Changing a nanobody against an RGS domain-containing protein from Rhabditida

Target sequence: MVVCCFGHFLKGEFSDENVDFWIECEEFRKMKEGKKSTIQKAHSIYNKYIAEQSPKEVNLDSDTRAATKAALENGAKPNMFSLAQTRIEQLMAKDSYRRFFKIKIIPGSINK

Starting nanobody, numbered sequentially along the chain: EVQLVESGGGLVQAGGSLRLSCVASGITIETHLMAWYRQPPGNERDWVATIYGERPLYADSVKGRFTVSRDNAKNTLYLQMNSLEPEDTATYYCWDYRNRIWGQGTLVTVSS

Modelled complex:
Amino acid sequence: MVVCCFGHFLKGEFSDENVDFWIECEEFRKMKEGKKSTIQKAHSIYNKYIAEQSPKEVNLDSDTRAATKAALENGAKPNMFSLAQTRIEQLMAKDSYRRFFKIKIIPGSINK
Amino acid sequence: EVQLVESGGGLVQAGGSLRLSCVASGITIETHLMAWYRQPPGNERDWVATIYGERPLYADSVKGRFTVSRDNAKNTLYLQMNSLEPEDTATYYCWDYRNRIWGQGTLVTVSS
């Protein structure tokens, strides 16, 4: 993550695991239940965002993590991430987390 | 080249309404996570609303008063702002998460 505050108007780079997780959950809802590819995608999402110490771990309580793991083991239904996704939506909506869409500002392209 | 152009800002009395538009070129907004941010005078840029697919998300401070939507045929993102308050005074920016591109902004001033 690169953050710079040089006071210039910039096209910034923005990266946020909460947003990425949320998007992947919405795409997962569209996948066909029971397919091997759907099950593989569910495992990919879980291992990337939900497993403890995962590369893009999102901030979830232990009950939500456990419920999501159980849902994964029960056939990876399209709505299996709904609880986790709702928790992330609630997190993103609070004023204390308004920076979840945080913008990385990269120096060198400034027109002010 | 990706370009976002906001319009519809202006001066409005408290309790009034405005609809902001963001015309996009170089992307198809239907398949992108699009957002509205605002920057109050002398303050940092704050998240307002996001839309992806058919699902909008709102900051707590605007929930129930603001509505984000899009017209895919016009490749245009909208923000309907109702029950405006002086605290809504800001420059409003359209944002494309995928390309990390901002528009130029449109100023909204809400007088008491």

All structures and binding changes described here were predicted by computer, and none was measured.

The first variant combined Y52S and I101V, and its predicted affinity fell sharply. In the starting design, the binder's Tyr52 in CDR2 lay against the target's Trp22, Ile23, Glu26 and Glu27 and made a hydrogen bond to Glu27, while Ile101 in CDR3 touched the target's Lys11. The variant could not be placed on the target with confidence. Serine keeps a hydroxyl but has neither the reach nor the broad face of tyrosine, so I suspect that swap more than the modest trim to valine, although the two were not separated.

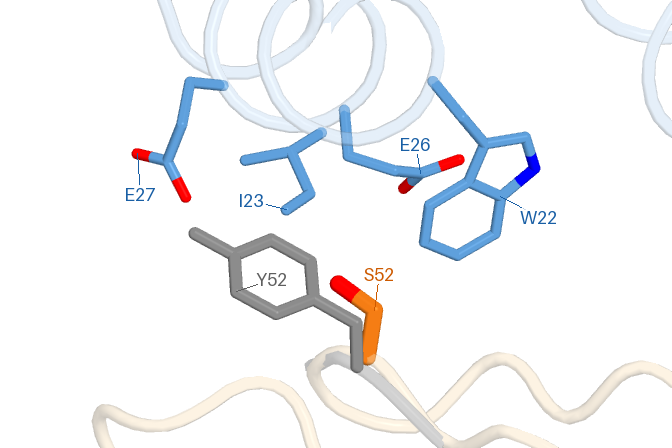
Y52S, with the variant laid onto the earlier design's pose, showing the old side chain in gray, the new one in orange and the target's Trp22, Ile23, Glu26 and Glu27 in blue. The close-ups each come from a single predicted structure, whose polar contacts are dashed; the text follows the consensus of the predictions, so the two can differ.

L33V and R100S together weakened predicted binding relative to the starting design. The binder's Leu33 in CDR1 had rested on the target's Ile23. Arg100 in CDR3 had run along the target's Gly12 and Glu13 and hydrogen bonded to the backbone of Phe14. Both replacements are shorter and may have fallen short of those partners, but the variant had no reliable placement, and either swap could have been responsible.

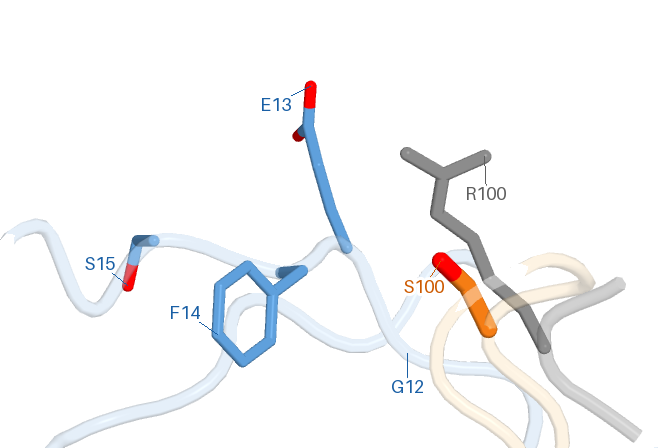
R100S beside the target's Gly12, Glu13, Phe14 and Ser15.

Once Y97H was in the sequence, predicted affinity was higher, and this variant became the best design so far. Tyr97 in CDR3 had contacted the target's Val19 and Ile23 and hydrogen bonded to Asp20. Histidine kept Val19 and the bond to Asp20 but let go of Ile23, and the binder shifted on the target. Its Leu33 now reached Val19 and its Arg100 formed a salt bridge with Asp20, while the framework residue Tyr37 lost touch with the target's Phe101. The smaller ring may have let neighboring side chains settle in while still giving the aspartate a polar partner.

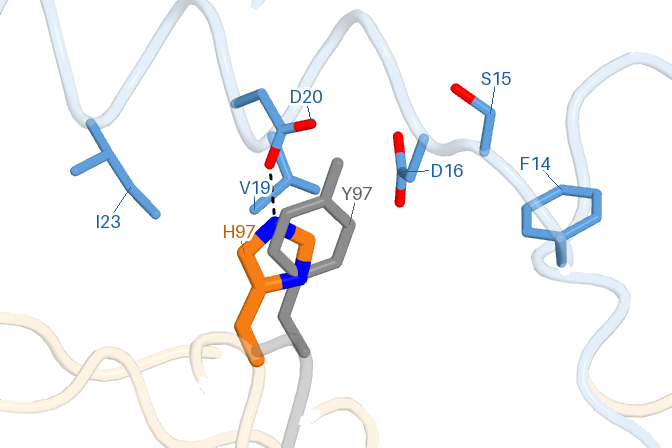
Y97H among the target's Phe14, Ser15, Asp16, Val19, Asp20 and Ile23.

Adding L33F and A59K moved predicted affinity up again, and both were carried forward with His97. The binder's Phe33 covered the same target residues that leucine had by then reached, Val19, Trp22 and Ile23, a hydrophobic patch on a helix that should suit a large aromatic ring. In CDR2, Ala59 had only grazed the target's Ala93, whereas lysine was long enough to hydrogen bond to the backbone of Lys94. The binder shifted again, and its Arg100 traded the salt bridge with Asp20 for a hydrogen bond to the Phe14 backbone. Fuller hydrophobic coverage and the new lysine bond are both plausible contributors, and this variant could not tell them apart.

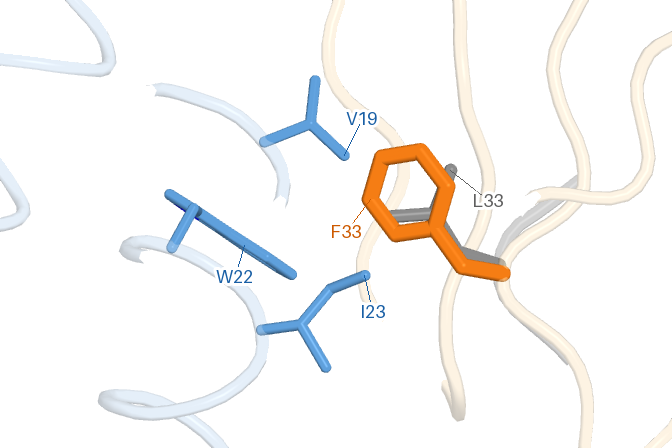
L33F against the target's Val19, Trp22 and Ile23.

L57H greatly weakened predicted binding compared with the best design so far. Leu57 in CDR2 had nestled against the target's Trp22 and Glu89, and with histidine there the binder had no convincing position on the target. A glutamate nearby might seem to invite a polar residue, but the leucine's contribution was probably nonpolar contact with the tryptophan ring and the carbon stem of the glutamate. A rigid, polar imidazole would be a poor substitute for that.

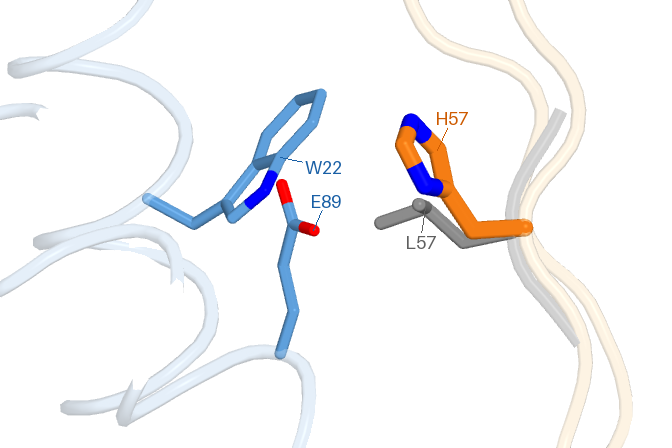
L57H near the target's Trp22 and Glu89, with the variant laid onto the earlier design's pose.

With E30R in place, predicted affinity was essentially unchanged, and the swap was not kept. Neither glutamate nor arginine at this CDR1 position made a lasting contact with the target. The target face has several acidic residues, but reversing a charge away from them apparently did little.

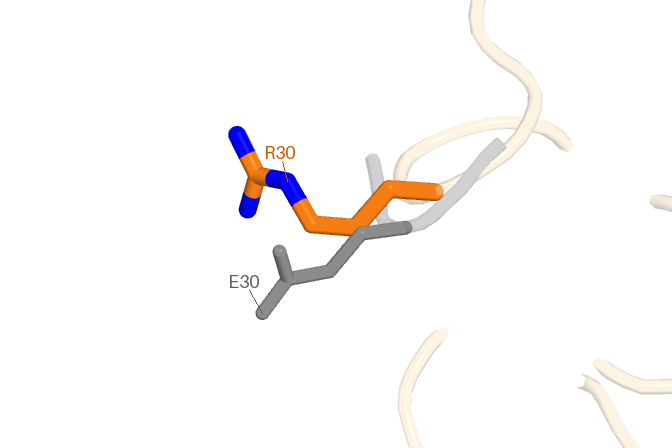
E30R, with no target residue close enough to be drawn.

For R55E, predicted affinity went down. Arg55 in CDR2 had leaned on the target's Trp22 and formed salt bridges with Glu26 and Glu89, despite having the target's Arg29 close by. Glutamate kept the tryptophan contact but gave up the bridges and put a negative charge near Glu26. The binder's Arg100 also lost its bond to the Phe14 backbone. I read this as a site dominated by the glutamates, where their attraction for arginine outweighed any repulsion from Arg29.

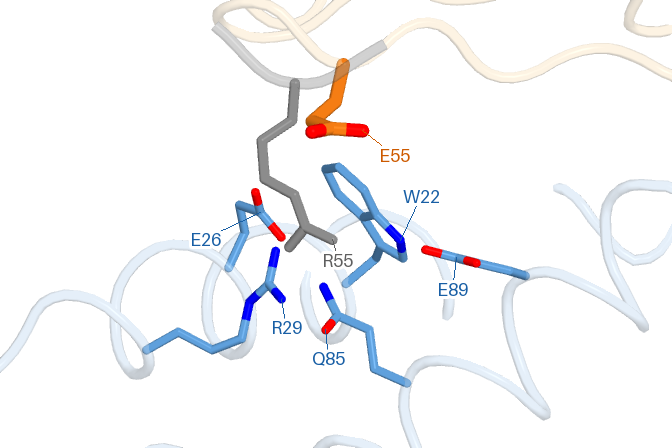
R55E among the target's Trp22, Glu26, Arg29, Gln85 and Glu89.

K59R and R100Y together left predicted binding about where it was, so the best design so far kept Lys59 and Arg100. In the variant, the binder's Arg59 formed a salt bridge with the target's Asp95 in place of the lysine's bond to the Lys94 backbone. Tyr100 only brushed the target's Phe14 and Asp20, without the arginine's backbone hydrogen bond, and the binder sat somewhat differently. A gain at one position may have offset a loss at the other, or neither may have mattered much.

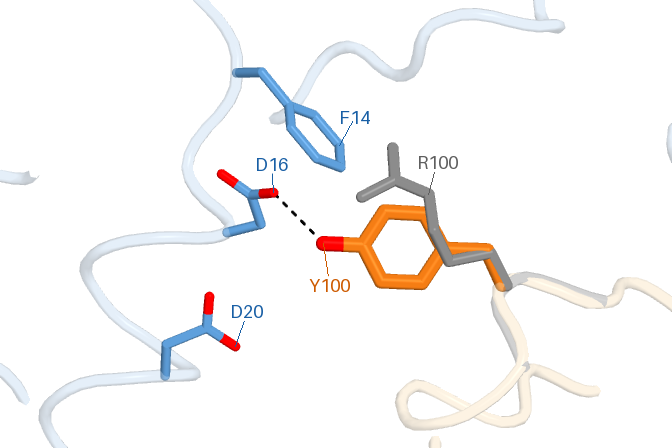
R100Y near the target's Phe14, Asp16 and Asp20, with the old binder laid onto the new pose.

Once T50S was introduced, predicted affinity was higher, and Ser50 joined the best design so far. This CDR2 residue had no consistent contact with the target as either threonine or serine. The visible change was elsewhere, as the binder's Arg100 regained its salt bridge with the target's Asp20. Removing a methyl group might have let nearby side chains adjust, but the contacts at position 50 do not explain the gain.

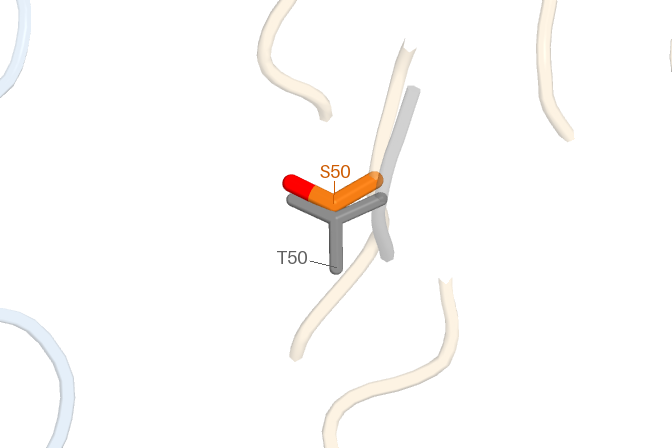
T50S, with no target residue near enough to be shown.

F33T sent predicted affinity steeply down. The binder's Phe33 had spanned the target's Val19, Trp22 and Ile23, and the threonine variant could not be positioned with any certainty. Threonine is short, branched close to the backbone and partly polar, so it probably left much of that patch uncovered. Unlike the earlier swaps at position 33, this one came alone, which tied the effect to this side chain.

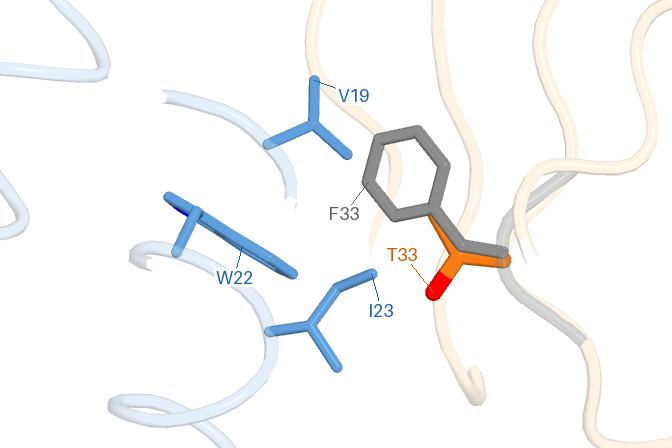
F33T facing the target's Val19, Trp22 and Ile23, with the variant laid onto the earlier design's pose.

R55Y weakened predicted binding. Tyrosine still lay against the target's Trp22, but the salt bridges that the binder's Arg55 had made with Glu26 and Glu89 were gone. A neutral ring avoids the like charge of the target's Arg29 and brings no negative charge to the glutamates, yet it did not match arginine. That suggests the positive charge was useful in itself, and that contact with the tryptophan was not enough.

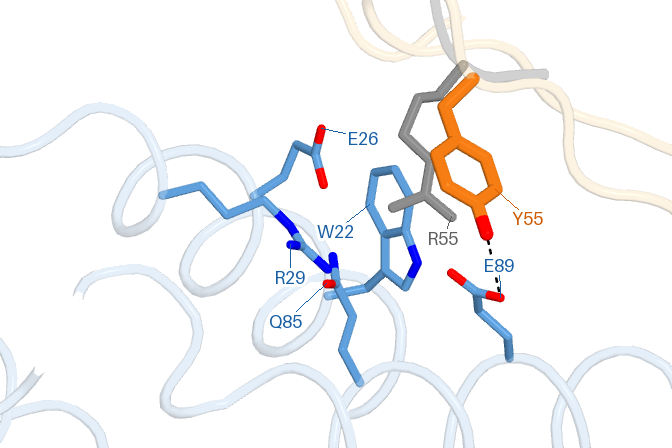
R55Y surrounded by the target's Trp22, Glu26, Arg29, Gln85 and Glu89.

When R55E was made again, now in the design carrying Ser50, predicted affinity was lower. The binder's glutamate once more sat near the like charge of the target's Glu26, with the salt bridges lost, and this time it did not hold the Trp22 contact either. Seeing the same outcome in both backgrounds supported the idea that this site favors a positive side chain.

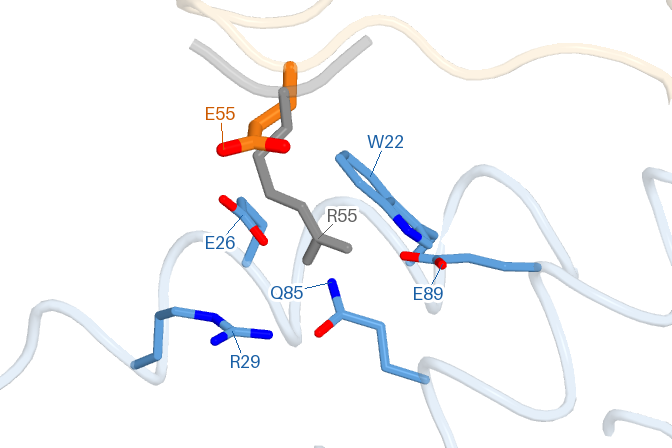
R55E in the Ser50 background, with the target's Trp22, Glu26, Arg29, Gln85 and Glu89.

With F33S, predicted affinity dropped a long way. The binder lost the ring that had covered the target's Val19, Trp22 and Ile23, and no dependable arrangement of the complex emerged. Serine offers even less nonpolar surface than threonine, and its hydroxyl has little to gain from such a greasy patch, so the same explanation probably applied.

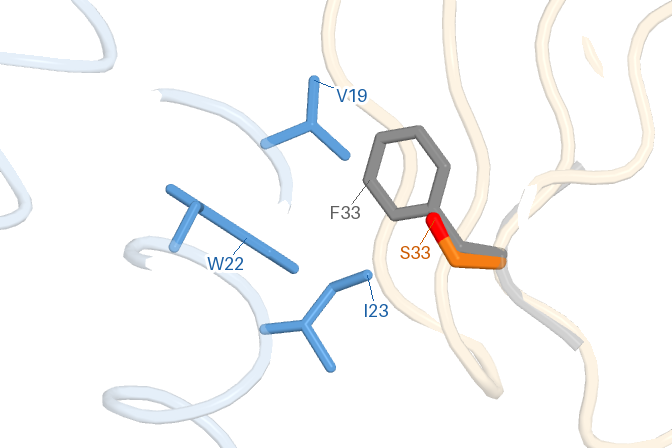
F33S opposite the target's Val19, Trp22 and Ile23, with the variant laid onto the earlier design's pose.

Y58F left predicted binding much the same and was not carried forward. Both rings at this CDR2 position made only glancing contact with the target's Ala93. The tyrosine hydroxyl had no bond to the target to lose, which probably explains why removing it mattered so little, even next door to the sensitive Leu57.

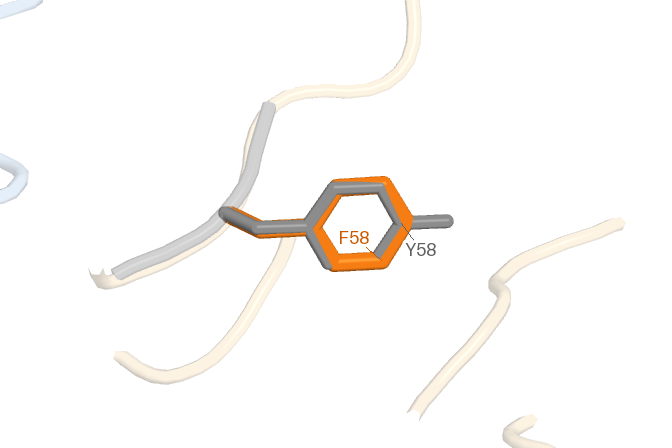
Y58F, with no target residue within drawing range.

Once F33G was in the sequence, predicted affinity was far lower. In place of the phenylalanine's hold on the target's Val19, Trp22 and Ile23, glycine managed only a faint touch on Ile23. The binder shifted, losing the hydrogen bonds from its Tyr52 to the target's Glu27 and from its Lys59 to the Lys94 backbone. Glycine brings no hydroxyl, so missing bulk is the simplest explanation shared with threonine and serine. The ring seems also to have helped hold CDR2 in position against the target.

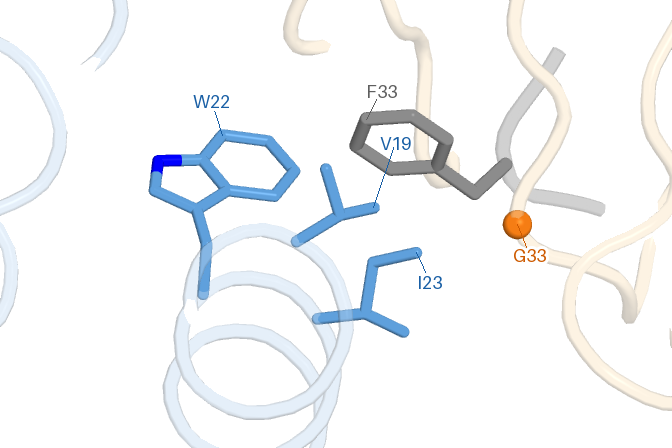
F33G across from the target's Val19, Trp22 and Ile23.

For P56T, predicted affinity went up, and the swap was kept. Neither proline nor threonine at this CDR2 position stayed in contact with the target, but the backbone of the binder's framework residue Ser61 gained a hydrogen bond to the target's Asp95. Proline restricts the backbone, so replacing it may have let the stretch that follows lie more comfortably against the target. That remains an inference, since the swapped residue itself showed no new interaction.

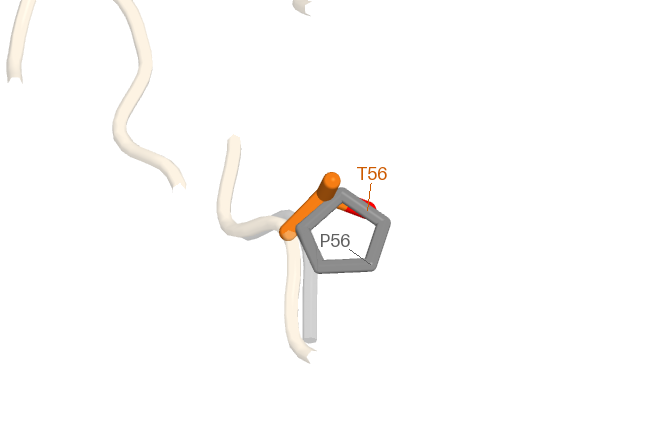
P56T, with no target residue sufficiently close to appear.

That last variant was the best design overall. It carried L33F, T50S, P56T, A59K and Y97H, its interface was modelled with confidence, and its predicted binding was far better than that of the starting nanobody.

Final sequence: EVQLVESGGGLVQAGGSLRLSCVASGITIETHFMAWYRQPPGNERDWVASIYGERTLYKDSVKGRFTVSRDNAKNTLYLQMNSLEPEDTATYYCWDHRNRIWGQGTLVTVSS

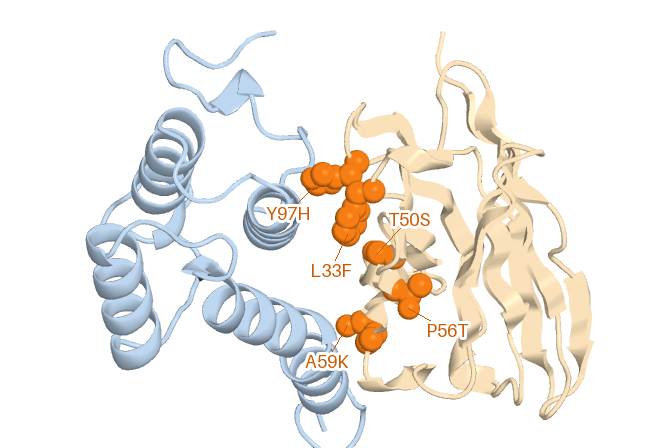
The whole final complex, with the target in pale blue, the binder in pale orange and the side chains that differ from the start as orange spheres.

Taken together, the predictions favor a binder that covers the target's Val19, Trp22 and Ile23 with large nonpolar side chains and meets the surrounding acids with positive charges or hydrogen bond donors. On the binder, that means a bulky hydrophobic residue such as phenylalanine at 33, leucine at 57 against Trp22 and Glu89, arginine at 55 between Glu26 and Glu89, and histidine rather than tyrosine at 97 facing Asp20. Tyr52, which spans the patch and bonds to Glu27, looks worth keeping, although it was never changed alone.

Around this core, the final model had the binder's Tyr37, Trp95 and Trp102 against the target's Phe14, Trp47 against Met92, and Asp60 and Ser61 bonded to Ala93 and Asp95, respectively, though none of these binder residues was varied. Arg100 paired with the target's Asp20, but the evidence for particular side chains at 59 and 100 came only from paired swaps. Ser50 and Thr56 were favored without steadily touching the target, whereas the swaps at 30 and 58 made little difference. The predictions argue most strongly against a small residue at 33 or histidine at 57, and also against giving up the positive charge at 55.